The target was a bromodomain-containing protein from Trichomonas vaginalis, with the sequence: MTLTKFQVDKCAKLIEKLLAKPICLPFIDLVDPDKDGAPDYLQIIKEPMSLHEVQKKLKNNSYSTIDQFVRDVNLIWSNAKEYNGADTLFSHMAMEAKIWFDGKMKQFSNTPEEEWTRKIQRTTQKLLEVLQHPPAELDPSGKLAHHEGEAPK

The starting binder was a 126-residue nanobody: QVQLQESGGGLVQAGGSLRLSCAASGNISSLNYFGWYRQAPGKERELVASIALGDFTFYADSVKGRFTISRDNAKNTVYLQMNSLKPEDTAVYYCAAVEVKSGFVERPLNGENGYWGQGTQVTVSS

Modelled complex:
């Protein structure tokens, strides 16, 4: 099976955001070993990948699961580290992009229902946080404040 | 066609400060990444700090909080402010610059894909 339209749209938006990040400039297109002075690239990197290739595979319905999409994006970062070495500028740029991407994937919603539910949960949590910390003028005795994170709801 | 000239090295006591400068000249309009590297005797050259695409910066763990990289576009100069220096910071410090393009790799910084300065010695006495 393939990803749903909702899933494809969400993944495509993440790739568009990565494409717009200055730290992702080296990773937009596939390495061309002949033009880049890296004739050994394909000997070292067995699965080349780029942001444009992921974008193309999304458009062509080439992913059956979100995990396949994530695996391809992670190849971009690991290839940079493997070929360039861990203590290089490009490896560090890739790691910064990976941190951002992993954070977005932790909040990834597979359906509009999940996205709506997560929005409700976040909004409710913010409301409870505001209620726990009233302005001192409105709570001179301290009776309104309490620790929500320490008690069962 | 690109020349990178380091300055500001020297001898300093532990706990002291130095500011390294890297002046770029020549056909430099396309250079969008600058880095400071160092090489201690008997060790491999290592990245210390870099600045790219405007103000995006990186620091090696060994120098975080002590070193600051900055760029003056009007002077085409990159600086490395080195504070709280330790004897283990003793090394030759090199400025490097590259034009980062999509689909490029970093490993072949030498030669056609990148430029290096001649290096400046930093010696930190205990």
């Amino acid at each position: 099976m393939t990803l749903t339209k909702f899933q494809v749209d969400k993944c495509a938006k993440l790739i568009e955001k990565l494409l717009a990040k200055p730290i992702c400039l080296p990773f937009i297109d596939l390495v061309d070993p002949d033009k880049d002075g890296a004739p050994d690239y394909l000997q070292i990197i067995k699965e080349p990948m780029s942001l444009h290739e992921v974008q193309k595979k999304l458009k062509n319905n080439s992913y059956s699961t979100i995990d396949q999409f994530v695996r391809d994006v992670n190849l971009i970062w690991s290839n940079a580290k493997e070929y360039n070495g861990a203590d290089t500028l490009f490896s560090h740029m890739a790691m910064e992009a990976k941190i951002w991407f992993d954070g977005k994937m932790k909040q990834f919603s597979n359906t509009p229902e999940e996205e709506w539910t997560r929005k409700i949960q976040r909004t409710t949590q913010k409301l409870l946080e505001v209620l726990q910390h009233p302005p001192a003028e409105l709570d001179p005795s301290g009776k309104l404040a309490h620790h929500e994170g320490e008690a069962p709801k | 066609q690109v020349q990178l000239q380091e300055s500001g090295g020297g001898l300093v006591q532990a706990g002291g400060s130095l500011r390294l400068s890297c002046a770029a000249s020549g056909n430099i309009s396309s250079l969008n990444y600058f880095g400071w590297y160092r090489q201690a005797p008997g060790k491999e050259r290592e990245l210390v700090a870099s600045i790219a695409l405007g103000d995006f910066t990186f620091y090696a763990d060994s120098v975080k909080g002590r070193f600051t990289i900055s760029r003056d576009n009007a002077k085409n100069t990159v600086y490395l402010q080195m504070n709280s220096l330790k004897p283990e910071d003793t090394a030759v410090y090199y400025c490097a610059a590259v034009e980062v393009k999509s689909g490029f790799v970093e490993r072949p910084l030498n030669g056609e894909n990148g430029y290096w300065g001649q290096g400046t010695q930093v010696t930190v006495s205990s």

The site combined target helices, carrying P22, L25, P26, Y83, N84, L89 and F90, with loops carrying D29, V31, D36 and D40. Binder Y33 (CDR1) rested on target L89, and binder L53, F56 and F58 (CDR2) covered helical surface. CDR3 supplied hydrogen bonds, including one from binder E106 to target N84, and a salt bridge from binder R107 to target D40.

Numbering is sequential along each chain and follows no antibody scheme. All replacements were made in the binder. The structures and binding effects described here were predicted, not measured.

N32→R + G103→K — predicted call: much worse than the starting design. N32 (CDR1) had only grazed target L25, while G103 (CDR3) had formed a backbone hydrogen bond with target P26. The mutant could not be placed reliably on the target, and the effects of the two long, positive side chains could not be separated.

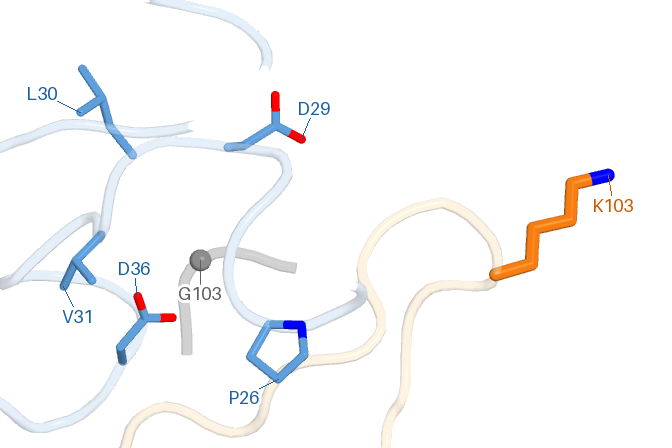
G103→K overlaid on the earlier pose near target P26, D29 and V31, with the old residue gray, the new one orange and target residues blue. Only one of the repeated predictions is pictured each time, with dashes for its possible hydrogen bonds; only those that persist from model to model count as bonds in the text.

G103→L likely disfavored complex formation relative to the starting design. Again, no dependable binding arrangement emerged. Glycine has no side chain and permits unusual backbone angles, so leucine may have crowded the target or distorted the turn that bonded to target P26.

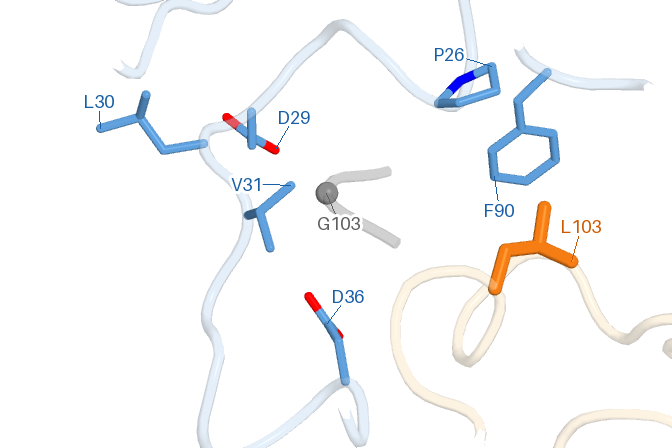
G103→L overlaid on the earlier pose near target P26, D29 and V31.

In mutant S102→A + F104→M, predicted target binding was enhanced over the starting design. Both positions lie in CDR3. S102 had hydrogen-bonded to target D29, whereas alanine lay against both I28 and D29. F104 had only brushed target P26, D36 and F90, whereas the more flexible methionine settled against F90. Closer nonpolar contact may have outweighed the lost hydrogen bonds, although neither replacement was tested alone. The pair was carried forward as the best design so far.

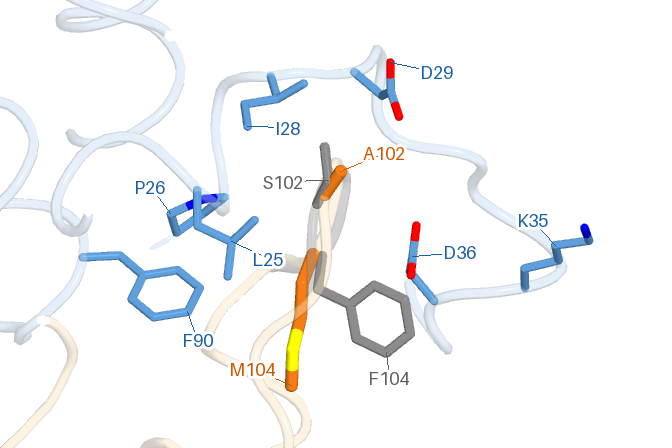
S102→A + F104→M beside target P26, I28, D29 and F90.

V100→I — predicted call: worse than the best design so far. Isoleucine at this CDR3 position touched the same target residues as valine: L25, P26 and F90. Binder F56 meanwhile exchanged target E96 for P22. The extra carbon reached no new partner and may have disturbed an already close fit.

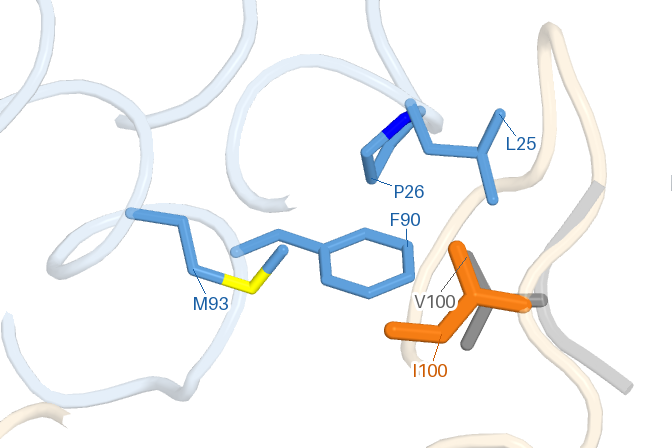
V100→I beside target L25, P26 and F90.

V105→Y likely disfavored complex formation. This CDR3 valine had nestled among target V31, Y41 and Y83. Tyrosine kept Y83 and hydrogen-bonded to the target backbone at D36, G37 and A38, but lost V31 and Y41. Binder E106 also lost a hydrogen bond to target T88. Bonds to a loop apparently did not compensate for leaving the hydrophobic recess.

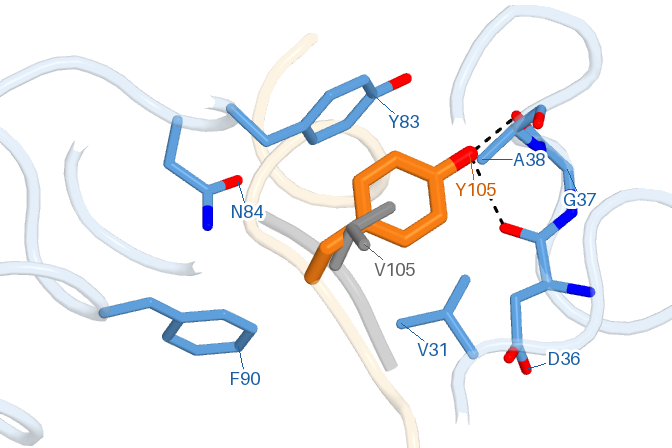
V105→Y beside target V31, D36, G37, A38 and Y83.

In mutant V105→G, predicted target binding was diminished. Glycine formed a backbone hydrogen bond to target N84 but gave up all of valine's side-chain contacts, and the binder shifted on the target. Together with the tyrosine result, this suggested that the recess suited a compact hydrophobic group.

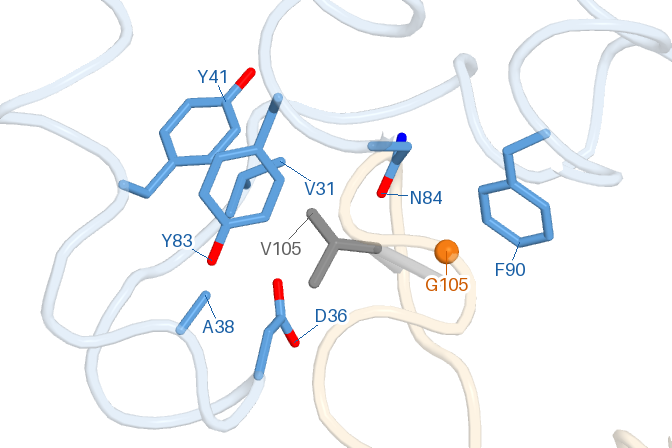
V105→G beside target V31, Y41, Y83 and N84.

Y33→R — predicted call: much worse. The CDR1 tyrosine had lain against target L89, and with arginine the position of the binder became uncertain. A flexible, charged side chain was probably a poor substitute for an aromatic ring next to leucine.

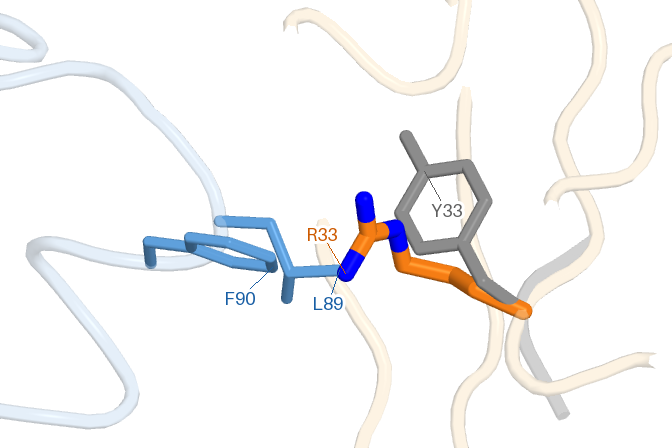
Y33→R overlaid on the earlier pose near target L89 and F90.

G103→T likely disfavored complex formation, by a wide margin. No trustworthy complex was obtained, so the fate of the backbone bond to target P26 was unknown. Threonine is smaller than leucine, but it branches close to the backbone and may likewise have demanded space or a conformation that this turn could not provide.

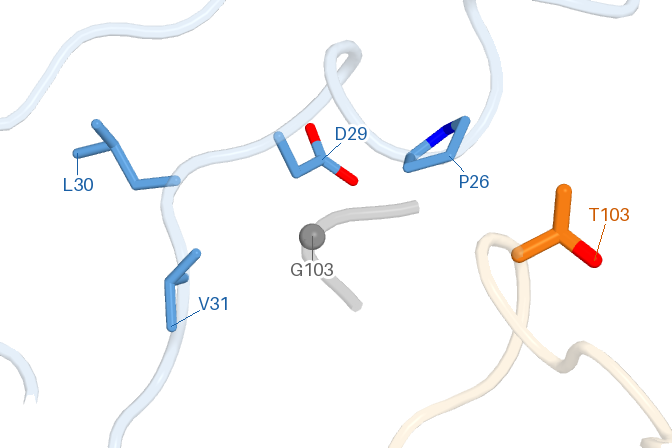
G103→T overlaid on the earlier pose near target P26, D29, L30 and V31.

In mutant S50→I, predicted target binding was diminished. The CDR2 serine had made only marginal contact with target L89. Isoleucine engaged L89 directly, but binder Y33 left it for target P22 and M93, and binder L53 lost P22. Binder L47 gained target H92. The added bulk seemed to displace existing contacts more than supplement them.

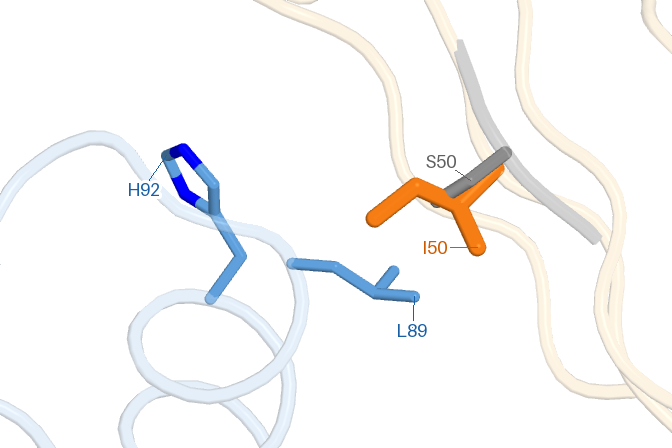
S50→I near target L89 and H92, with the earlier binder overlaid on the new pose.

V98→G — predicted call: much better. Neither residue at this position, near the base of CDR3, touched the target consistently. Elsewhere, binder M104 gained a backbone hydrogen bond to target P26, binder V105 reached target A38, and binder F58 reached target T88, while binder E106 lost its hydrogen bond to T88. The effect was presumably indirect, with glycine allowing the loop to seat more closely. This mutant became the best design so far.

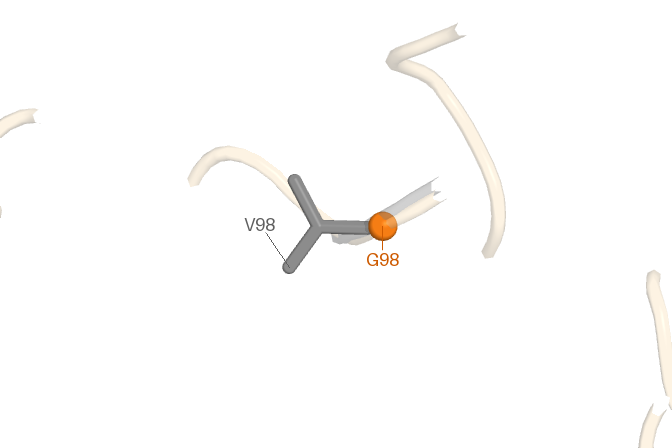
V98→G, with no target residue near enough to be drawn.

R107→N likely disfavored complex formation strongly. The CDR3 arginine had formed a salt bridge with target D40 and hydrogen bonds to Y83 and the G37 backbone. Short, neutral asparagine merely skimmed target N84, and binder F58 lost target D87, T88 and L89. Removing a positive charge beside the acidic target loop was a plausible cause.

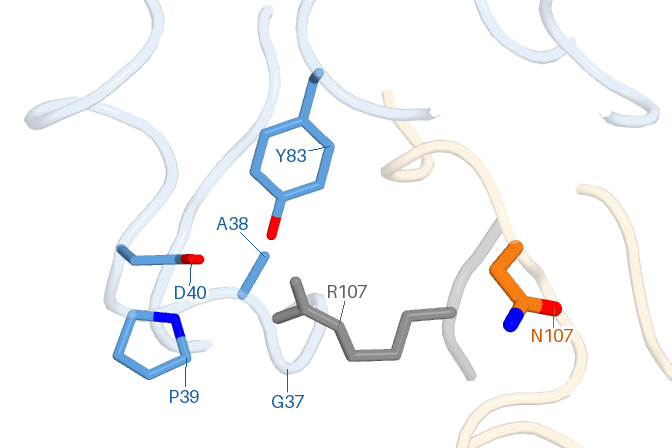
R107→N beside target G37, D40 and Y83.

In mutant L53→P, predicted target binding was enhanced. The CDR2 leucine had touched target P22 and L25. Proline kept only P22, but its neighbor, binder A52, gained target L89 and M93. The compact, rigid ring may have shaped CDR2 to lie closer to the helical surface. The replacement was retained in the best design so far.

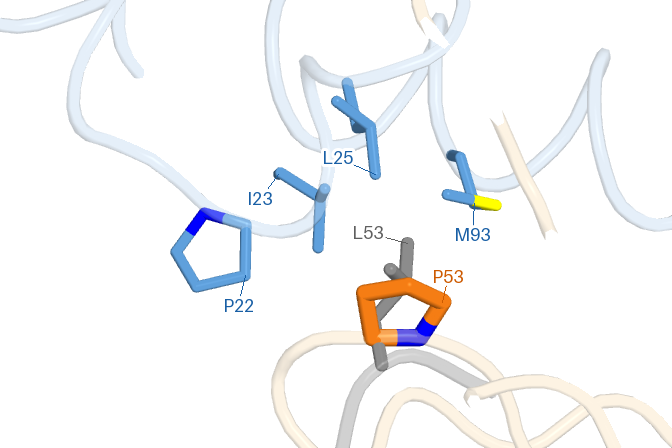
L53→P beside target P22, L25 and M93.

G103→Y — predicted call: much worse. The aromatic mutant had no reliable placement on the target. Polar, aliphatic and aromatic side chains had now all been unfavorable here, which pointed to a need for the small size or flexibility of glycine next to target P26.

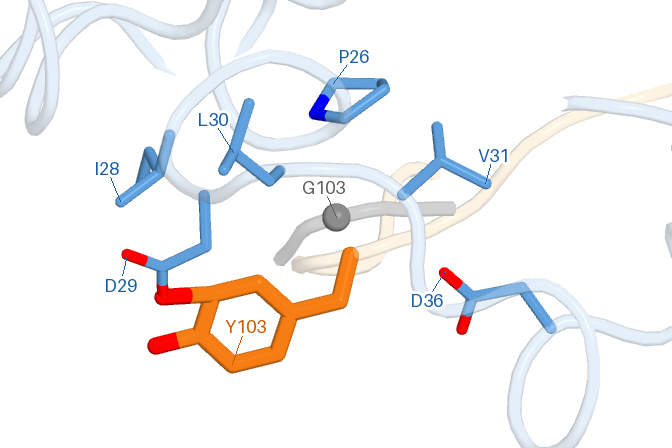
G103→Y beside target P26, D29, V31 and D36.

R107→K likely left complex formation about unchanged, and arginine was kept. Lysine held none of arginine's contacts with target G37, D40 and Y83 steadily, so contacts alone did not explain the result. A positive charge near the acidic loop may have been sufficient without a fixed salt bridge.

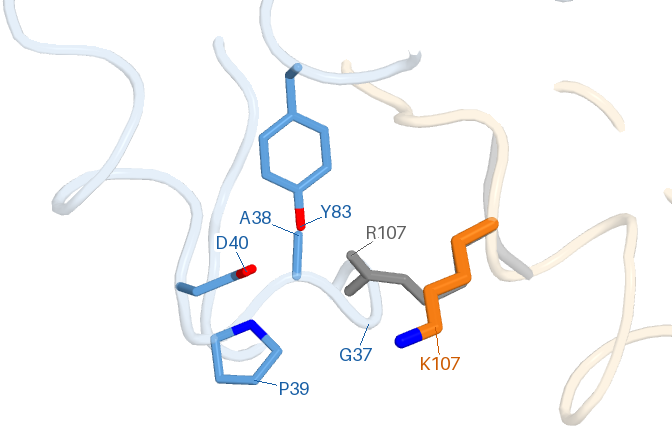
R107→K beside target G37, D40 and Y83.

In mutant Y33→T, predicted target binding was greatly diminished. Threonine scarcely reached target L89. Binder F58 also lost target D87, T88 and L89, although binder E106 gained T88. Taken with the arginine mutant, this suggested that the tyrosine ring both covered L89 and helped position the neighboring CDR2.

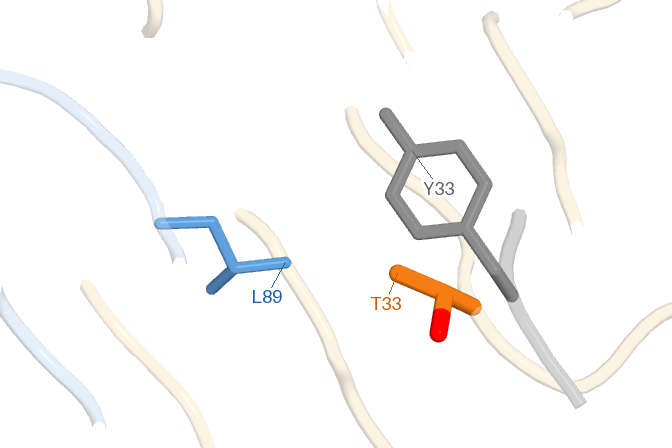
Y33→T beside target L89.

R107→Y — predicted call: much worse. Tyrosine lay along target D36 and G37 and hydrogen-bonded to the D36 backbone, but the links to D40 and Y83 disappeared. Binder F56 lost target L89, and binder F58 lost target D87 and T88. Both neutral replacements had fared badly where lysine was tolerated, consistent with charge mattering more than bulk.

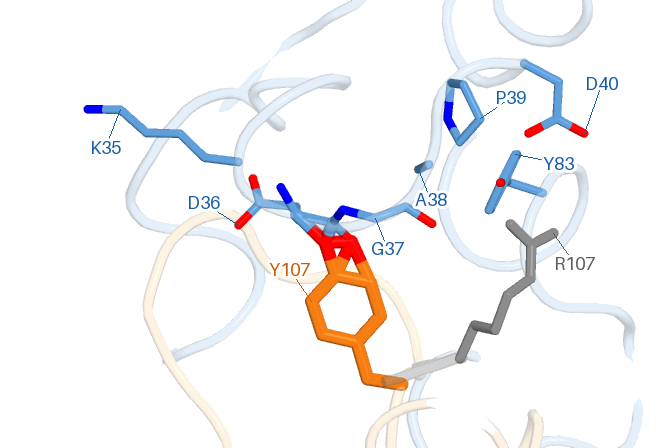
R107→Y beside target D36, G37, D40 and Y83.

N32→M likely disfavored complex formation substantially. Asparagine had been at the fringe of target L25, and methionine found no lasting partner. Binder F58, V105 and R107 lost contacts with target T88, A38 and G37, respectively, while binder S50 and E106 gained target L89 and T88. Local contacts did not account for so large an effect; asparagine may have supported the shape of the binding loops.

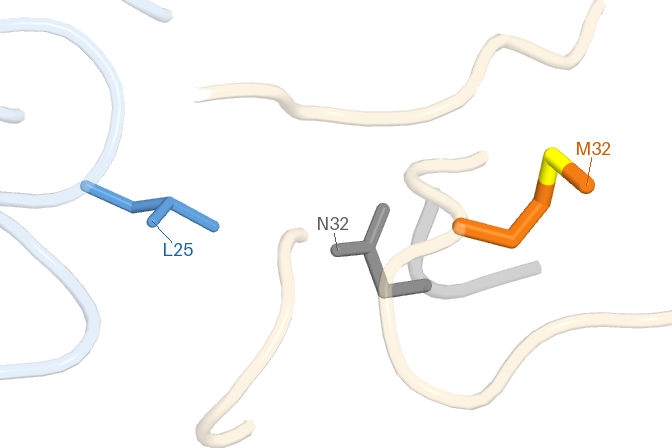
N32→M beside target L25.

The best design overall carried L53→P + V98→G + S102→A + F104→M. It was predicted to bind much better than the starting design, and its interface was modelled with confidence. Its sequence was: QVQLQESGGGLVQAGGSLRLSCAASGNISSLNYFGWYRQAPGKERELVASIAPGDFTFYADSVKGRFTISRDNAKNTVYLQMNSLKPEDTAVYYCAAGEVKAGMVERPLNGENGYWGQGTQVTVSS

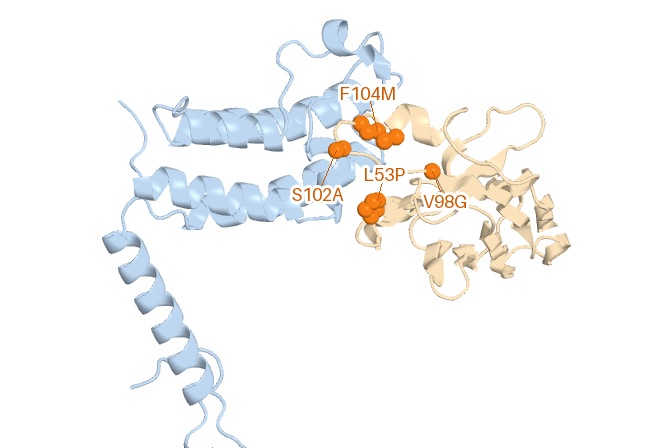
The final complex, with the target pale blue, the binder pale orange and side chains that differ from the start shown as orange spheres.

Overall, the predictions favored a binder that covered the target's helical surface with well-fitted nonpolar groups. Target L89 was met by binder Y33, A52, F56 and F58, with the aromatic ring at position 33 preferred to a charged or short side chain. Valine was favored at binder position 100, against target L25, P26 and F90, and at 105, among target V31, Y41 and Y83. Binder G103 and M104 supplied backbone bonds to target P26, and A102 and M104 were favored as a pair. The acidic loop around target D40 favored arginine or lysine at binder position 107. Binder E106 bonded to target N84 and the backbone of L89 and F90, but was never varied.

The predictions also favored glycine at binder position 98, proline at 53 and asparagine at 32, probably for their effects on loop shape. They argued against a side chain at 103, extra bulk at 50 or 100, a large ring or an empty space at 105, and a neutral residue at 107.